Designing a minibinder against a sigma-54-dependent Fis family regulator

The target is a sigma-54-dependent Fis family transcriptional regulator from Gammaproteobacteria, possibly just one domain of it. The site is largely helical, a stretch of hydrophobic side chains bordered by polar and charged ones. All structures and effects described here are computed predictions, not measurements.

Target sequence: MQNTTFSQHAQQVLTTARGEGNGPASDPSIARSWLRCLEDYHLDPARSQAPLVLEHGRLLETRERLRQVLHIADGEMNSLHQQLSGAGHAVLLTDAHGVILNCVTAPTERRIFERAGLWLGADWSEASEGTNGIGTCLVERQALTIHQNEHFRGRHTGLTCSASPVFDPHGELLAVLDVSSARADVSRQSQFHTMALVNLSAKMIESCYFLRHYQHQWLLRFHLQA

The starting binder, 88 residues long: SDNREEMLAILRAMLKLAQLILQRVRMSSGGNSEKSKDTKKELRKLIKELKELIEDVESGGDMSEDEVFDEAKELYKEVQKLLERQYQ

Backbone model:
């Protein structure tokens, strides 16, 4: 049943990326991302497999390496989930490669998001899953929303995802903060409020990371001056 | 020089975080409660104090480096207190 819908979406992706049959794309960044997926990554928009999951030992190693940002982000992710009224949303944090390291959901909705591939260790890089909130945010290095059929893969068109990058003090990508919904009644317009909250939380994580990560250095520096 | 610029970077990060917390409180559904009004008042005071300290450091004002550092430590504690309150 789902294959027919995925095939129709895949056809539209191919047509749009070729510049055929459609007017100008309403968001040129989506069209550019779709073209990357077809021409650079060689992805199939009709592919129905779930995202690949990082091997458990590698996931644990990554989480340990990023333990400071995970600790800082955990409170903020729970707060963000509560601000969104919880229901219908998953709050996700990934590393700079698009691998999910932490996920906050209502317990009753965990299965819905797991079936969507929004699970610990899942690889949501653009090169793996095509245009999506997490992966495209990494490539564009800016906050964005990917709404339903803007996703490259037909499998993901039930999702609306709003993501913001988290940069370290040197301007390098540290993580991606994402809010995802699988509800059919979500509109793109409703994502202005969601995006504002995600951006706010991402900036708070950045500021906390800066202050905590370099706290030792600035304390020592001011105490060792002669 | 380097010490002044590093202190300014730290103070500006604290100011940014305080402003972000204030924005969050203003956006919350309980933004008119007595608890929320008290938190906003504390944040406005903290933001004012951070701005004043930043101006003093930028202008080479009356405060010694030790005085700036001590003030920065107290303001950092206040920022952390208000941040923790948001997670309750």
């Amino acid at each position: 049943m789902q294959n027919t819908t995925f095939s129709q979406h895949a056809q539209q992706v191919l047509t749009t990326a070729r510049g055929e049959g459609n007017g100008p794309a309403s968001d040129p960044s989506i069209a550019r991302s779709w073209l990357r997926c077809l021409e650079d990554y060689h992805l199939d928009p009709a592919r129905s497999q779930a995202p690949l999951v990082l091997e458990h030992g590698r996931l644990l190693e990554t989480r340990e390496r990023l333990r400071q940002v995970l600790h800082i982000a955990d409170g903020e992710m729970n707060s963000l989930h509560q601000q969104l009224s919880g229901a219908g949303h998953a709050v996700l944090l990934t590393d700079a490669h698009g691998v999910i390291l932490n996920c906050v959901t209502a317990p009753t909705e965990r299965r819905i998001f797991e079936r969507a591939g929004l699970w610990l260790g899942a690889d949501w890089s653009e090169a793996s899953e095509g245009t999506n909130g997490i992966g495209t945010c990494l490539v564009e290095r800016q906050a964005l929303t990917i709404h339903q059929n803007e996703h490259f893969r037909g499998r993901h068109t039930g999702l609306t995802c709003s993501a913001s990058p988290v940069f370290d003090p040197h301007g390098e990508l540290l993580a991606v903060l994402d809010v995802s919904s699988a509800r059919a009644d979500v509109s793109r317009q409703s994502q202005f409020h969601t995006m504002a909250l995600v951006n706010l939380s991402a900036k708070m994580i950045e500021s906390c990371y800066f202050l905590r990560h370099y706290q030792h250095q600035w304390l020592l520096r001011f105490h060792l001056q002669a | 020089s380097d010490n002044r610029e590093e202190m300014l970077a730290i103070l500006r990060a604290m100011l940014k975080l305080a402003q972000l917390i204030l924005q969050r409180v203003r956006m919350s559904s309980g933004g008119n409660s007595e608890k929320s009004k008290d938190t906003k008042k504390e944040l406005r005071k903290l933001i004012k104090e951070l701005k004043e300290l930043i101006e003093d450091v930028e202008s080479g004002g009356d405060m010694s480096e030790d005085e700036v550092f001590d003030e920065a430590k107290e303001l950092y504690k206040e920022v952390q207190k208000l941040l923790e309150r948001q997670y309750q």

The binder meets the target with its first and third helices. Each variant is made from the best design so far, called the current lead, and is compared with it.

The first variant pairs A9Y with I10M and is expected to leave affinity about the same. Binder Ala9 only grazes target Phe210, whereas tyrosine rests against Phe210 and Tyr214. Met10 keeps the isoleucine's contact with target Trp218 and adds Leu211. The extra contacts on helix 1 bring no net benefit, and neither swap is kept.

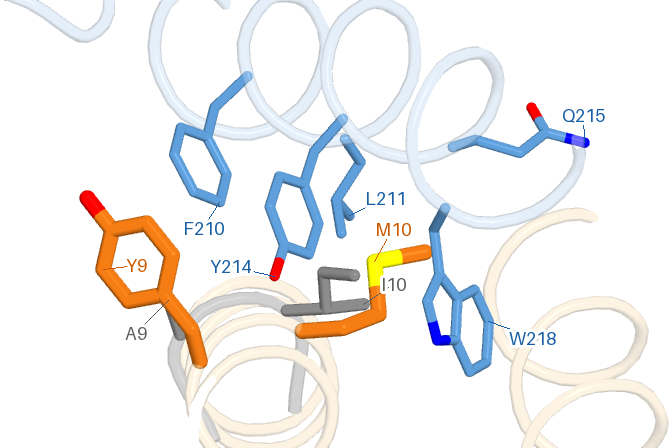
The A9Y and I10M swaps near target Phe210, Leu211, Tyr214 and Trp218, with old side chains gray, new ones orange and target residues blue. The close-ups each come from a single predicted structure, whose polar contacts are dashed; the discussion ignores those that don't recur across predictions.

I10F alone is expected to reduce affinity. The ring reaches target Leu211, Tyr214 and Gln215 as well as Trp218, but farther along the helix, binder Arg24 loses target Gln83 and binder Met27 loses target Leu197. The bulkier residue may shift the helix, so Ile10 stays.

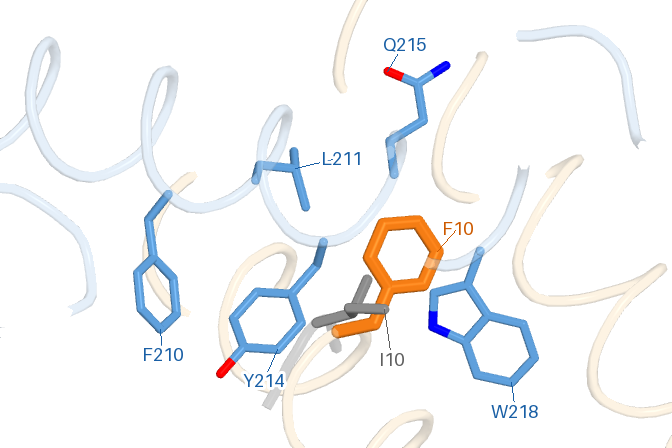
I10F beside target Leu211, Tyr214, Gln215 and Trp218.

With R24V, affinity is expected to fall sharply. Binder Arg24, late in helix 1, forms a salt bridge with target Glu76, hydrogen-bonds to Ser79 and lies against Gln83 and Leu200. Valine is short and uncharged, so it cannot supply those polar bonds, and no reliable binding arrangement emerges. The swap is dropped.

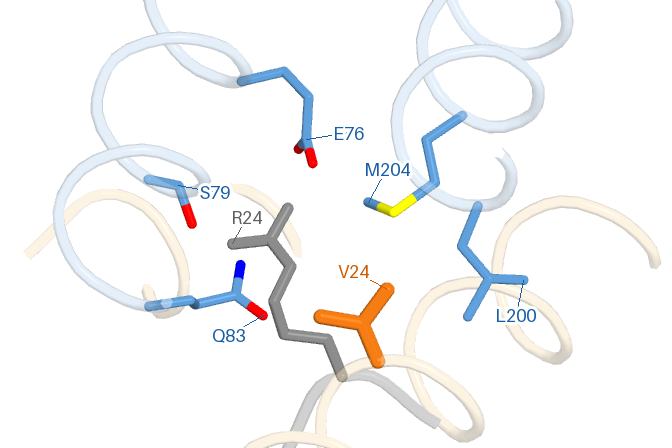
R24V with target Glu76, Ser79, Gln83 and Leu200.

Combining D2N and R24K is expected to enhance affinity. Binder residue 2 only brushes target Arg221 before and after. Lys24 preserves the bonds to target Glu76 and Ser79, adds a hydrogen bond to Gln83, and leans on Met204 in place of Leu200. Lysine may fit this polar patch better, while Asn2 removes a negative charge, but the two effects cannot be separated. This variant becomes the current lead.

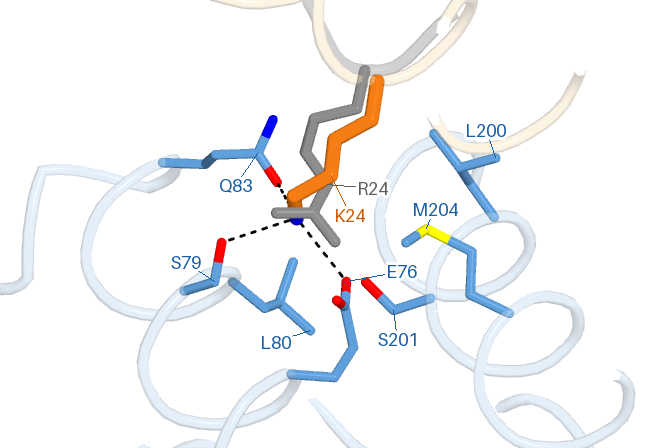
R24K with target Glu76, Ser79, Gln83, Leu200 and Met204.

K24A is expected to reduce affinity greatly. Alanine gives up the salt bridge and both hydrogen bonds, and only skims target Leu200 and Met204. It probably lacks both the reach and the charge this position needs, and Lys24 is retained.

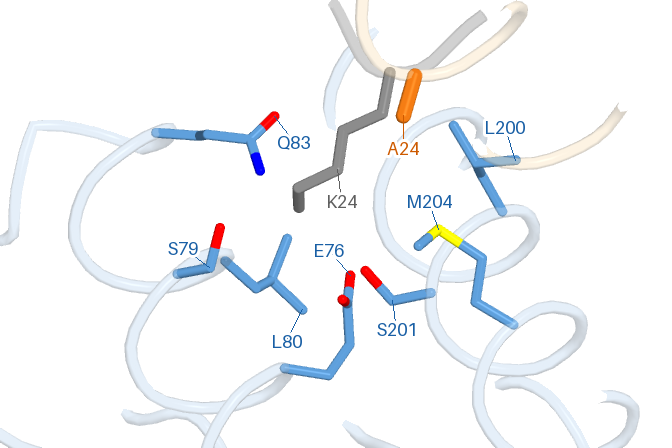
K24A with target Glu76, Ser79, Gln83, Leu200 and Met204.

A large reduction in affinity is expected from K24M, for which no dependable complex is predicted. Methionine is long and flexible like lysine, but has no charged tip to offer target Glu76, Ser79 and Gln83. Length alone appears insufficient, so the current lead stands.

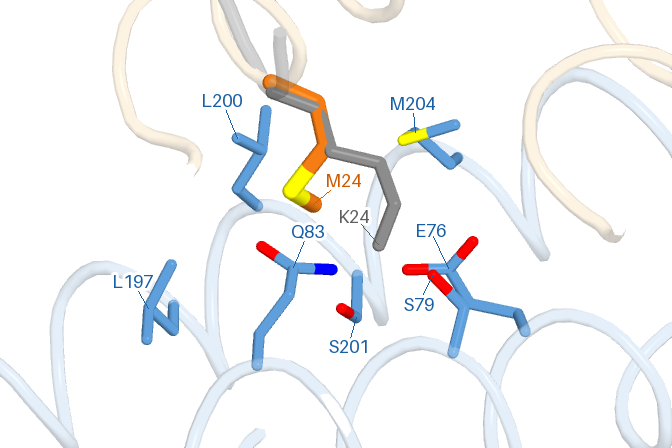
K24M with target Glu76, Ser79, Gln83 and Met204.

Next door on helix 1, Q23F is expected to reduce affinity. Binder Gln23 rests on target Leu200, and phenylalanine does the same without finding another partner. The contacts do not explain the loss, and Gln23 remains.

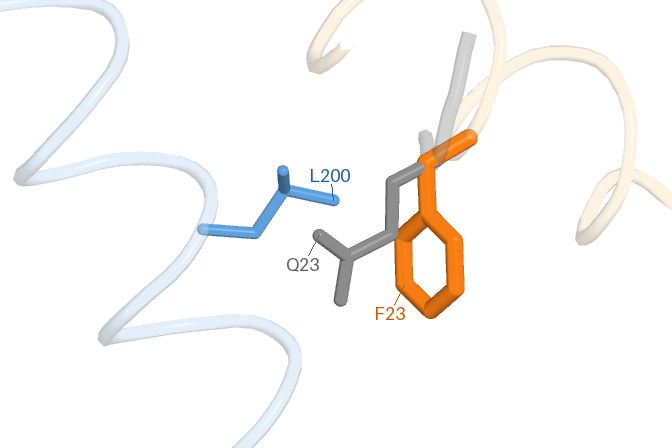
Q23F next to target Leu200.

Together, I10T and L17M are expected to reduce affinity substantially. Binder Thr10 still touches target Trp218, and Met17 keeps the leucine's contacts with target Met204, Ser207 and Cys208. Elsewhere, binder Ala9 gains target Tyr214, and binder Asn3 loses a hydrogen bond to target Arg221. A more polar residue at 10 or a more flexible one at 17 could fit less snugly, but neither can be blamed alone. Both are discarded.

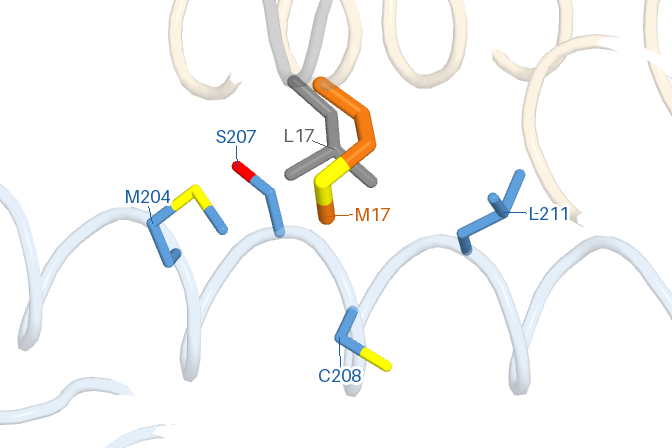
L17M with target Met204, Ser207, Cys208 and Leu211.

A13G, in the middle of helix 1, is expected to enhance affinity. The binder's alanine presses on target Phe210 and Leu211, which glycine hardly reaches. Meanwhile, binder Leu17 trades target Met204 for Leu211. Glycine usually costs a helix some stability, but removing the methyl group may let this one settle closer to the target. Gly13 joins the current lead.

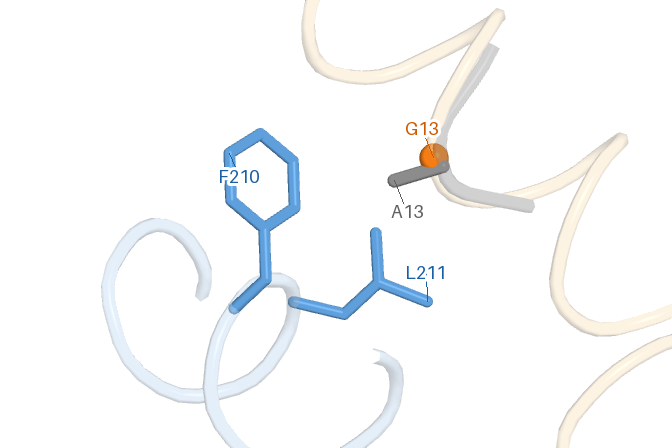
A13G facing target Phe210 and Leu211.

Little change in affinity is expected from Q23T. Threonine maintains the contact with target Leu200, although binder Ser28 loses a hydrogen bond to target Gln83. A smaller polar residue seems tolerable here but offers no advantage, so it is not adopted.

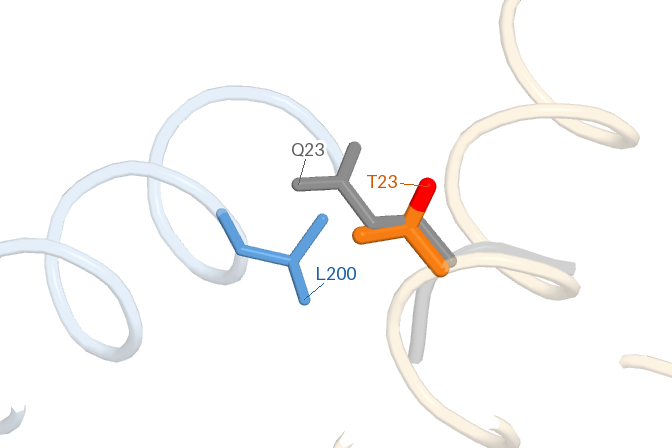
Q23T next to target Leu200.

On helix 3, Q80F is expected to enhance affinity. Binder Gln80 has no lasting contact with the target, while phenylalanine lies against target Leu211 and Arg212. A ring suits both leucine and the long hydrocarbon stem of arginine, so it plausibly covers surface that was unused. Binder Asn3 and Lys73 also gain contacts with target Gln225 and Leu219, respectively, while binder Phe69 loses target Trp218. This variant is now the current lead.

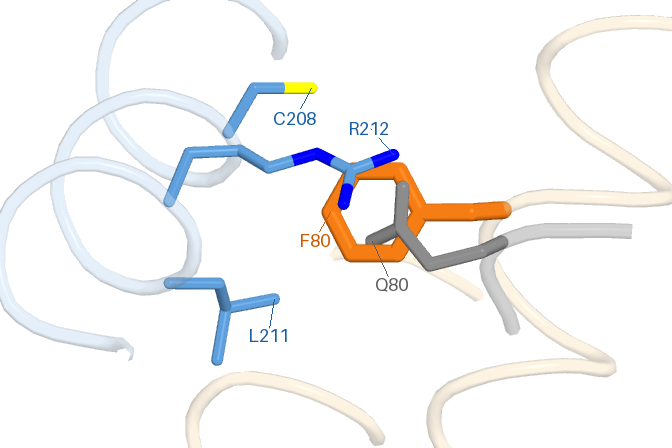
Q80F with target Cys208, Leu211 and Arg212.

K16P is expected to reduce affinity. Binder residue 16 makes only a glancing contact with target Ser207 either way, and binder Lys73 loses target Leu219. Proline cannot donate a backbone hydrogen bond and tends to kink helices, so the likely cost is distortion of helix 1. Lys16 is kept.

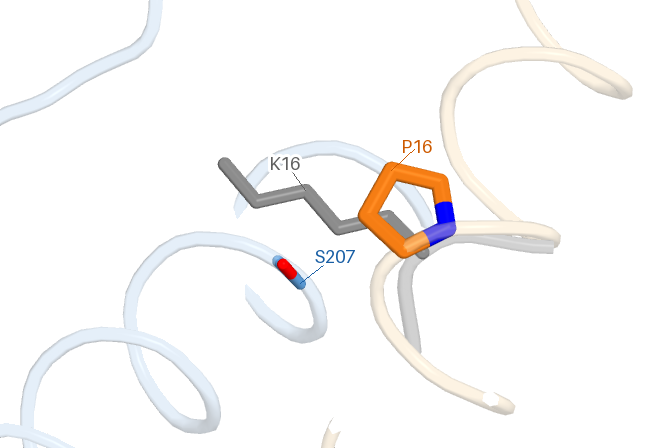
K16P near target Ser207.

The pair Q23R and F80E is expected to reduce affinity markedly. Binder Arg23 still lies on target Leu200, but Glu80 holds neither Leu211 nor Arg212, despite the arginine's opposite charge. Binder Asn3 also loses target Gln225, and binder Lys73 loses target Leu219. Removing the ring is a plausible cause, given the effect of Q80F, though Arg23 may contribute. Neither swap goes forward.

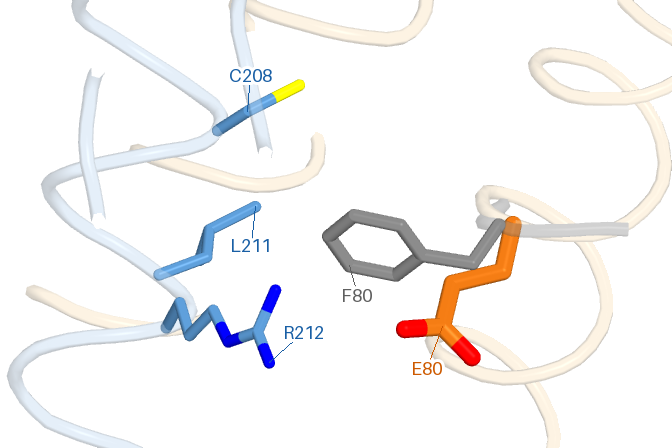
F80E with target Cys208, Leu211 and Arg212.

For M14I, expected affinity is essentially unchanged. Both side chains sit against target Leu211, suggesting that either hydrophobic shape serves at this point on helix 1. The current lead keeps Met14.

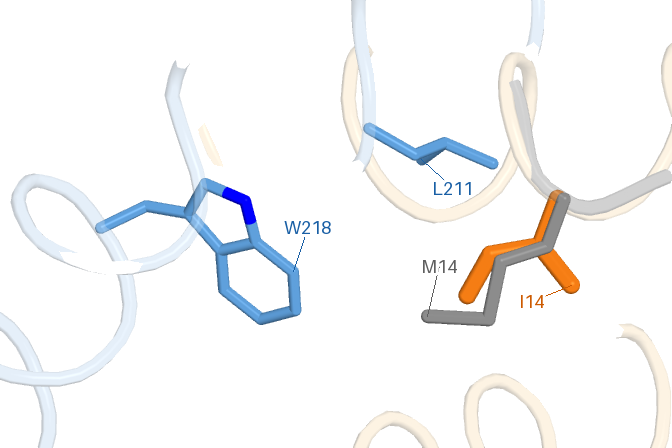
M14I near target Leu211 and Trp218.

E6K is expected to make little difference to affinity. Binder Glu6 forms a salt bridge with target Arg221 and touches Phe222, whereas lysine makes no persistent contact. Binder Asn3 and Phe69 lose target Gln225 and Leu219, respectively, and binder Lys73 gains target Trp218. The salt bridge may be worth little because it lies at the edge of the interface, where water can compete. Glu6 stays.

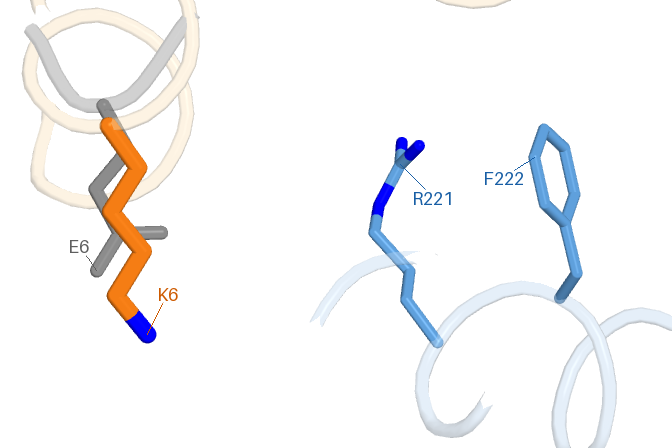
E6K with target Arg221 and Phe222.

L17D is expected to reduce affinity severely. Binder Leu17 nestles among target Met204, Ser207, Cys208 and Leu211, and with aspartate the prediction finds no convincing complex. Burying a charge on this mostly hydrophobic surface is probably too costly, and the swap is rejected.

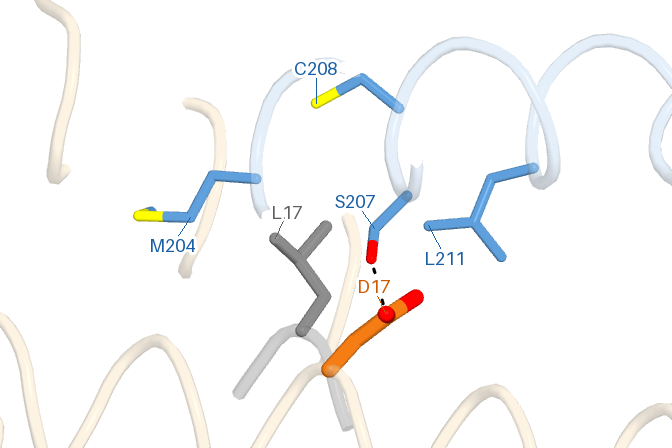
L17D with target Met204, Ser207, Cys208 and Leu211.

The best design overall carries D2N, A13G, R24K and Q80F. Its interface is confidently predicted, and it is expected to bind far more strongly than the starting design.

Final sequence: SNNREEMLAILRGMLKLAQLILQKVRMSSGGNSEKSKDTKKELRKLIKELKELIEDVESGGDMSEDEVFDEAKELYKEVFKLLERQYQ

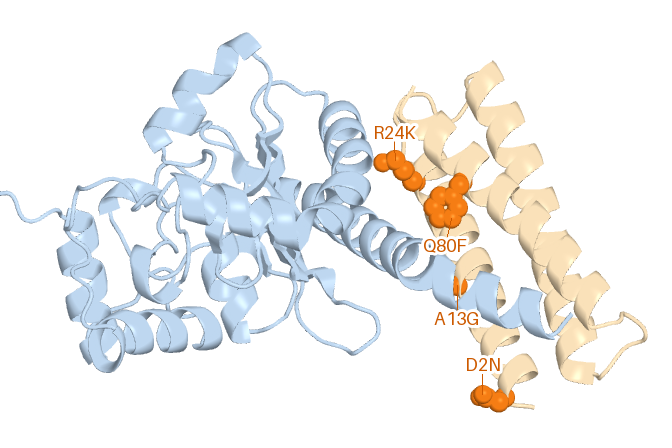
The final complex, with the target pale blue, the binder pale orange and the side chains that differ from the start as orange spheres.

For this target, the predictions favor a hydrophobic center with a charged anchor beside it. Binder Ile10, Met14, Leu17, Leu20 and Met27 follow the target surface from Phe222 and Trp218, past Leu211 and Met204, to Leu200 and Leu197. Position 24 calls for a long, positively charged side chain facing target Glu76, Ser79 and Gln83. Glycine is favored at 13, where the final design's backbone hydrogen-bonds to target Ser207, and an aromatic ring is favored at 80, against target Leu211 and Arg212. Binder Phe69, Tyr76 and Tyr87 provide further contacts from helix 3, though their importance is untested.

The predictions tolerate lysine at binder position 6, isoleucine at 14 and threonine at 23. They argue against uncharged, nonpolar residues at 24, a negative charge at 17, proline at 16 and phenylalanine at 10 or 23.